Shaping a nanobody interface against a DUF4347 domain

The binding site on the DUF4347 domain-containing protein from Pleurocapsales posed a problem of mixed chemistry. Aliphatic side chains lay among acidic and basic ones across a helix, a strand and an N-terminal loop, so a binder had to cover nonpolar surface while accommodating charges and exposed backbone. All structures here were computed, and every effect on binding is a prediction drawn from them rather than a measurement.

The target sequence was: MSSFSGQFSNSKKPSIDLDNRTIVFISSHLANWDFLVQKVIPEARGIVIGSQADGIKEITEILSLSQCREIHLVSYGSPGCFYLGNSELSLNTLIRYTPELRSWFNIGFPVQNPNKKLPRISLYGCNVAAGDVGEEFINKLNRITGAEITASVNITNSNVLSYCG

The starting nanobody was: QVQLVESGGGLVQPGGSLRLSCAASGFTLSGPLLYWVRQAPGKGPEWLSHMIGSAGTTKYTDSVKGRFTISRDNAKNTLYLQMNSLKPDDTAVYYCVAVRVGGKPTEYWGQGTQVTVSS

Residues are numbered sequentially along each chain, not by an antibody scheme, and belong to the binder unless marked as the target's. Each variant was made from and compared with the baseline, the best design up to that point.

The variant carrying P32H and T57G was expected to bind far more weakly than the starting design. P32 in CDR1 had rested on target E61 and L65, while T57 in CDR2 had touched target I47 and hydrogen-bonded to the backbone of target V48. Histidine may have crowded the helix, and glycine offered the strand no side chain, but no reliable complex emerged to test either idea.

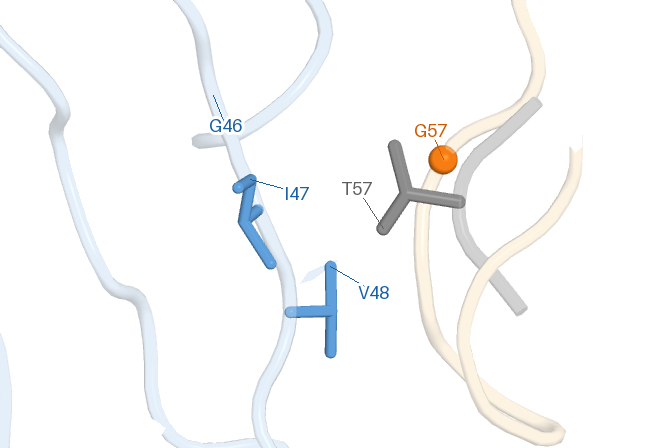
T57G is overlaid on the baseline pose near target G46, I47 and V48, with the old side chain gray, the new one orange and target residues blue. Here and below, any dashes link polar atoms that lie close in one sampled model; the text follows the consensus of the predictions, so the two can differ.

With P32G and Y35N, the predicted grip was much looser. These swaps removed the proline ring from the target helix and the aromatic ring that had met target I16. The binder could not be placed with confidence, perhaps because CDR1 had lost both rigidity and nonpolar surface.

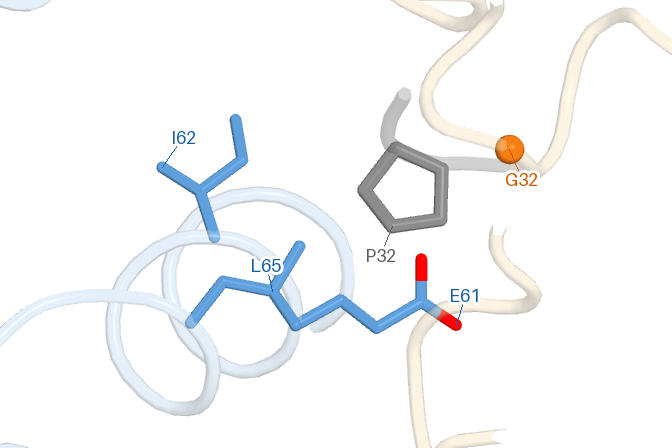
P32G is overlaid on the baseline pose beside target E61, I62 and L65.

Combining I52V with Y108R probably impaired binding severely. I52 had spanned target I47 on the strand and target I62 on the helix, whereas Y108 in CDR3 had no lasting contact. Valine may have been too short for that gap, although without a dependable pose an indirect effect of the arginine could not be excluded.

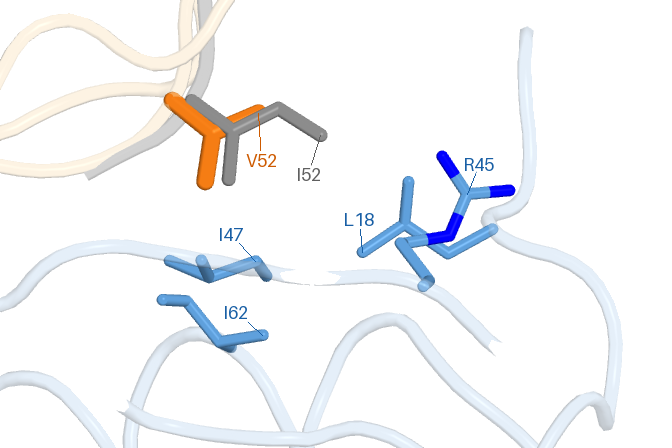
I52V is set on the baseline pose among target L18, R45, I47 and I62.

The binder with P32T and S54H was a far weaker predicted hit. S54 had hydrogen-bonded to target E58 through both side chain and backbone, and also to the backbone of target G50. A bulky imidazole was unlikely to fit this compact network, and the proline ring was lost too. No convincing binding mode remained.

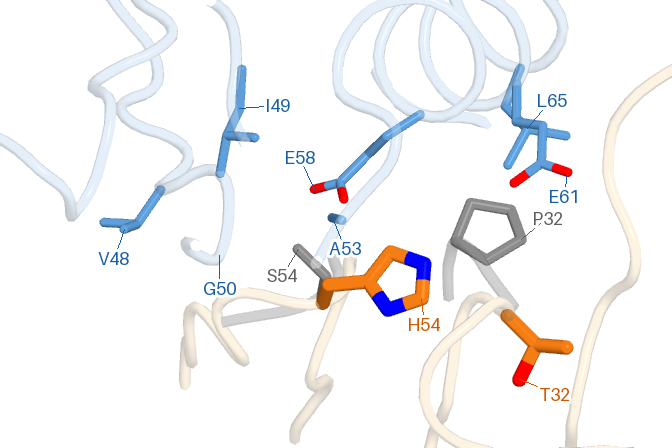
S54H and P32T are set on the baseline pose near target G50, E58, E61 and L65.

For modelled binding, T57S with P105R was beneficial, and this variant became the baseline. S57 kept the contact with target I47 and the hydrogen bond to the backbone of target V48, so neither needed the threonine methyl. R105 lay against target L65, as proline had, and added a salt bridge to target D17, a dual role suited to its long, charge-tipped chain. Elsewhere, H50 gained a hydrogen bond to target R45, K59 settled against that arginine and E107 paired with target K13, while V101 left target E61. The bridge to target D17 was a plausible cause, but neither swap was tested alone.

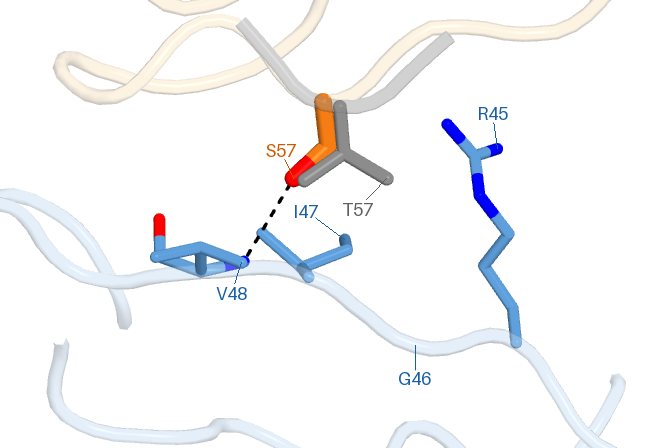
T57S is shown beside target R45, G46, I47 and V48.

Relative to this baseline, Y35F and R105N greatly weakened the computed association. Asparagine lacked the charge that had paired with target D17 and much of the chain that had covered target L65. Phenylalanine retained a ring for target I16 but lost the hydroxyl. The resulting pose was too uncertain to show which loss mattered.

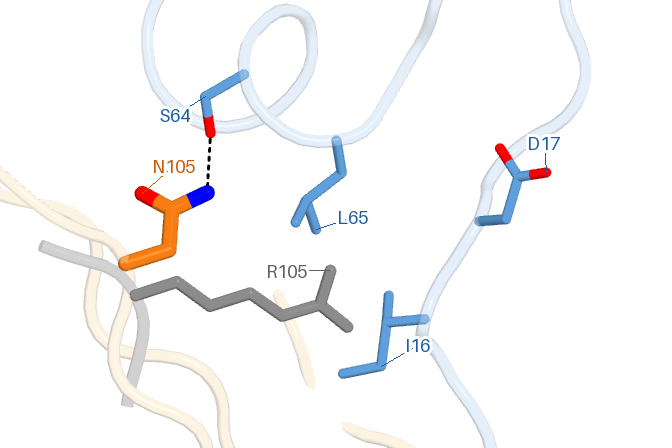
R105N is shown with target I16, D17, S64 and L65.

The G102K and G103R variant was expected to bind more weakly than the baseline. Neither CDR3 position touched the target consistently before or after, yet the binder shifted, with V101 meeting target S64 and L33 leaving target I16. Replacing adjacent glycines may have restricted the shape of the loop.

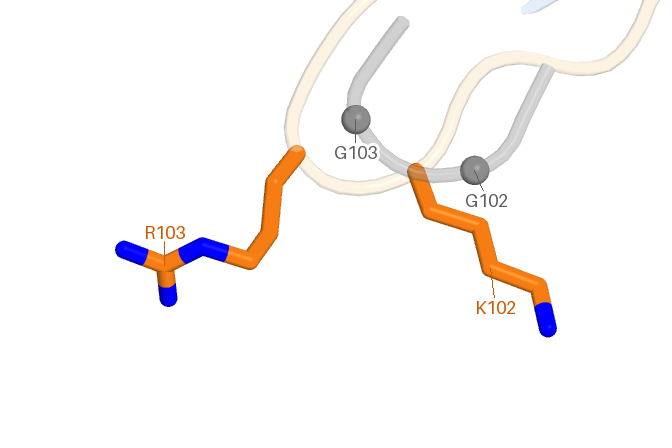
G102K and G103R are shown with no target residue near enough to draw.

Once Y35M and I52L were made, the modelled grip became far looser. Y35 had covered target I16, and I52 now sat among target L18, I47 and I62. Both replacements were hydrophobic, yet no trustworthy pose resulted, suggesting that side-chain shape mattered at one or both positions.

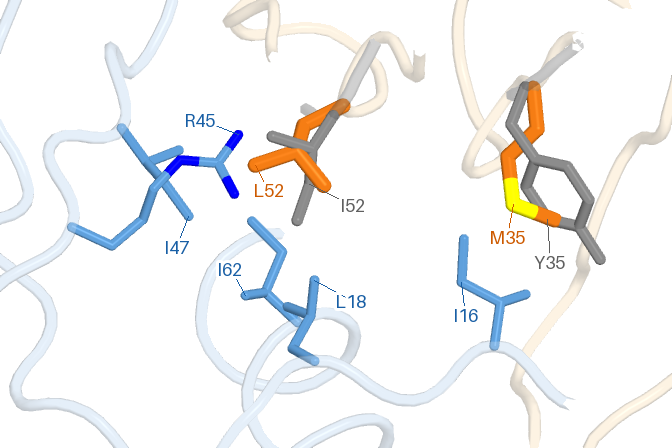
I52L and Y35M are overlaid on the baseline pose near target I16, L18, I47 and I62.

G53S together with A55T probably impaired binding by a wide margin. G53 had only grazed target E58 and I62, and A55 had lain against target V48. Both swaps added bulk where CDR2 approached the target, so crowding could explain why the complex was no longer well defined.

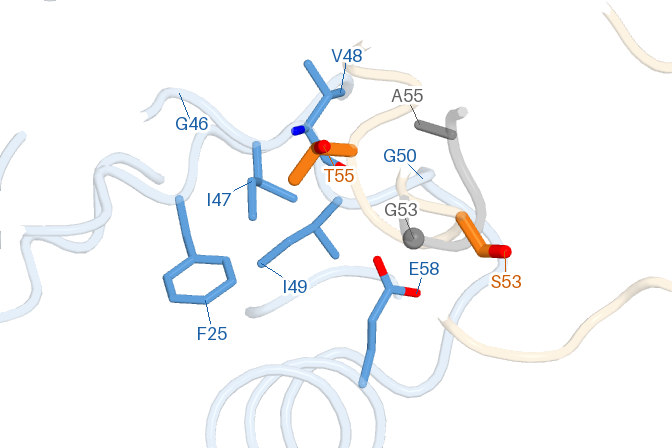
A55T and G53S are set on the baseline pose near target I47, V48, G50 and E58.

The binder bearing S57T and R105S was a much weaker predicted hit than the baseline. The restored threonine made the same strand contacts as serine, but S105 lost the bridge to target D17 and scarcely reached target L65. The links from H50, I52 and E107 to target R45, L18 and K13, respectively, also disappeared. New contacts from Y95 to target Q7 and V101 to target E61 did not compensate. The pattern pointed toward position 105 without isolating it.

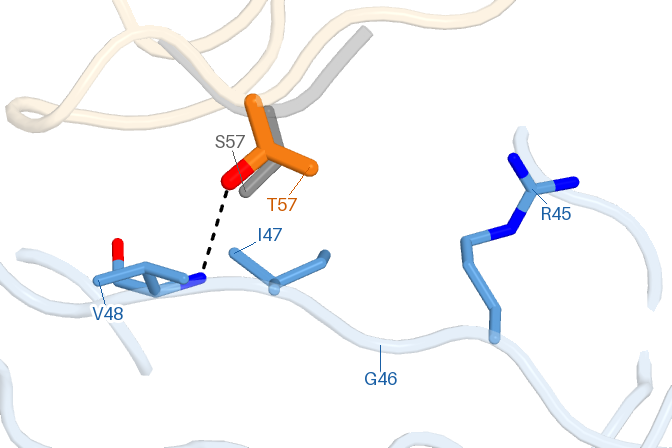
S57T is shown beside target R45, G46, I47 and V48.

For predicted binding, L34D with G102K was beneficial, and both swaps joined the baseline. Neither position, in CDR1 and CDR3 respectively, had a stable target contact before or after, so the contacts did not explain the gain. The result did suggest that K102 could be tolerated when G103 was retained.

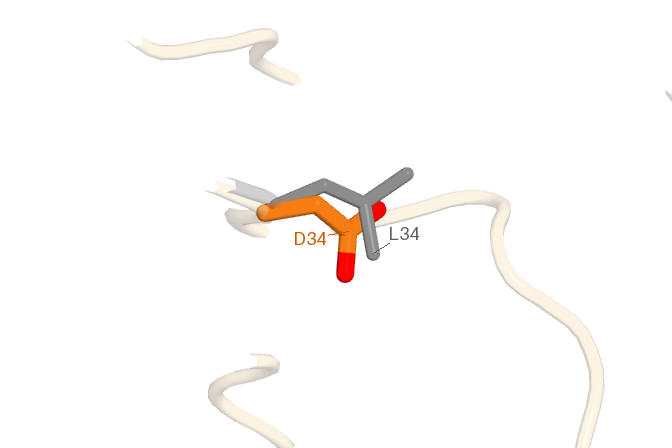
L34D is shown with no target residue near enough to draw.

Relative to the updated baseline, P32T and S54T sharply weakened the computed association. P32 had still rested on target E61 and L65, and S54 had still bonded to target E58. Threonine preserved a hydroxyl at position 54, but its extra methyl, or the loss of proline, may have disturbed the fit to the helix. No reliable pose was found.

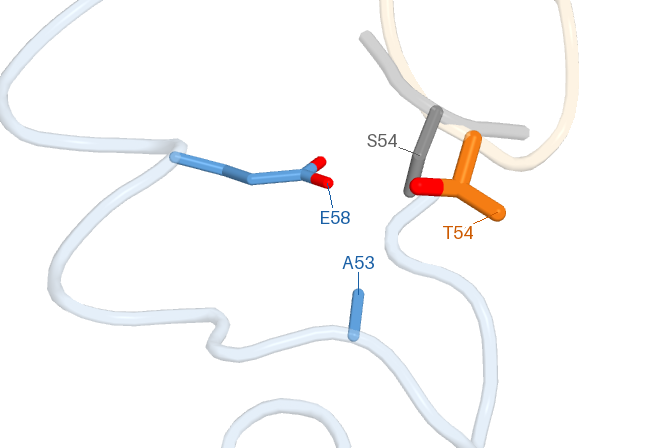
S54T is overlaid on the baseline pose beside target A53 and E58.

The Y35I and E107Y variant was expected to bind less tightly than the baseline. I35 maintained contact with target I16, and Y107 joined it there, whereas E107 had by then only brushed target K13 and P14. R105 also gained a hydrogen bond to the backbone of target S64. However, H50 and K59 lost their packing against target R45, which I52 now touched, S57 left target I47, and K59 approached the like charge of target R21. The disturbance along CDR2 may have outweighed the added contacts.

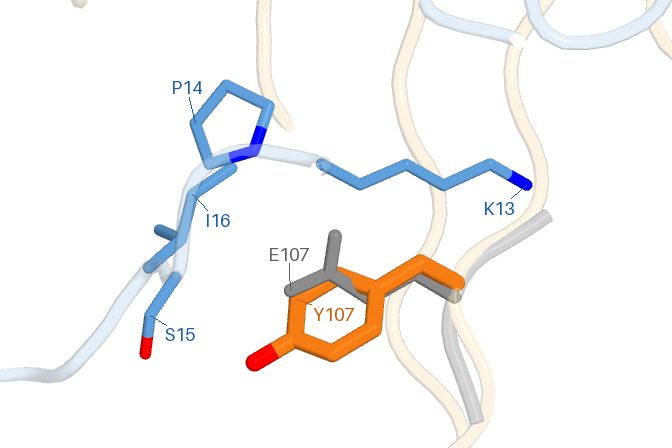
E107Y is shown beside target K13, P14, S15 and I16.

With G53S and R105K in place, the predicted grip was far looser. G53 had skimmed target E58, and R105 had lain on target L65, without a steady salt bridge in this baseline. Although the positive charge was conserved, the binder found no secure placement. Added bulk at position 53 or loss of the arginine's shape could have been responsible.

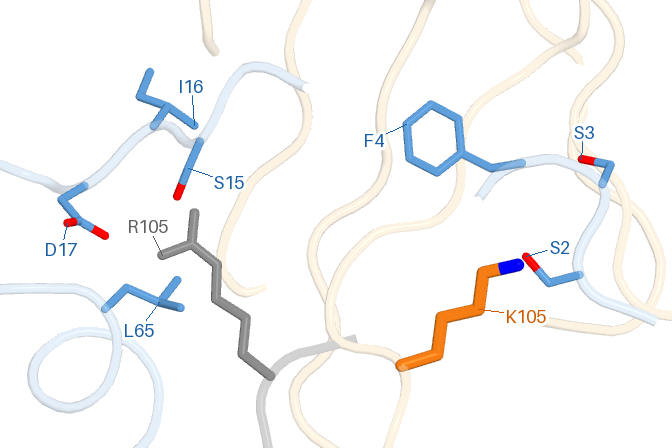
R105K is set on the baseline pose near target F4, I16, D17 and L65.

P32K with R105Y probably impaired binding greatly. Both original residues had contacted target L65, and P32 had also met target E61. Lysine might in principle have paired with that glutamate, but no credible complex formed in the model, perhaps because both swaps altered the packing around the target leucine.

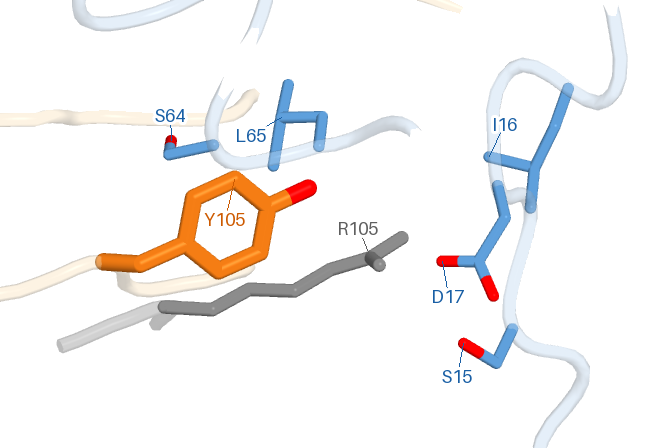
R105Y is overlaid on the baseline pose near target I16, D17, S64 and L65.

The best design overall therefore carried L34D, T57S, G102K and P105R. It was predicted to bind far better than the starting nanobody, with moderate confidence in its interface. Its sequence was: QVQLVESGGGLVQPGGSLRLSCAASGFTLSGPLDYWVRQAPGKGPEWLSHMIGSAGSTKYTDSVKGRFTISRDNAKNTLYLQMNSLKPDDTAVYYCVAVRVKGKRTEYWGQGTQVTVSS

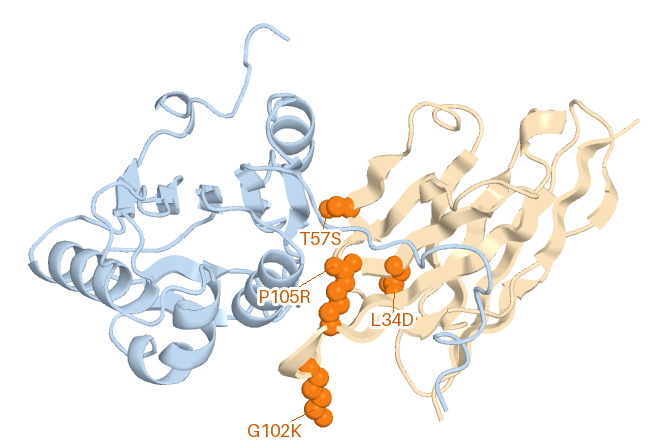
The final complex is shown with the target pale blue, the binder pale orange and the side chains that differ from the start as orange spheres.

Taken together, the predictions favored close nonpolar packing bordered by small hydrogen-bonding side chains. P32, L33, V99, V101 and R105 surrounded target L65, while L33, Y35 and W47 covered target I16, and W109 met target F4 and F8. In CDR2, the favored residues were a branched isoleucine at 52 between helix and strand, small residues at 53 and 55, serine at 54 for target E58, and a small hydroxyl side chain at 57 for the backbone of target V48. H50 and the backbone of T58 bonded to target R45. The best designs had arginine at 105, although its salt bridge did not persist, and the D34 and K102 pair helped without steady contact. Because all swaps came in pairs, the cautions remained inferences: the predictions argued against replacing P32 or Y35, enlarging positions 53 to 55, and assuming that a chemically similar residue could stand in for I52 or R105.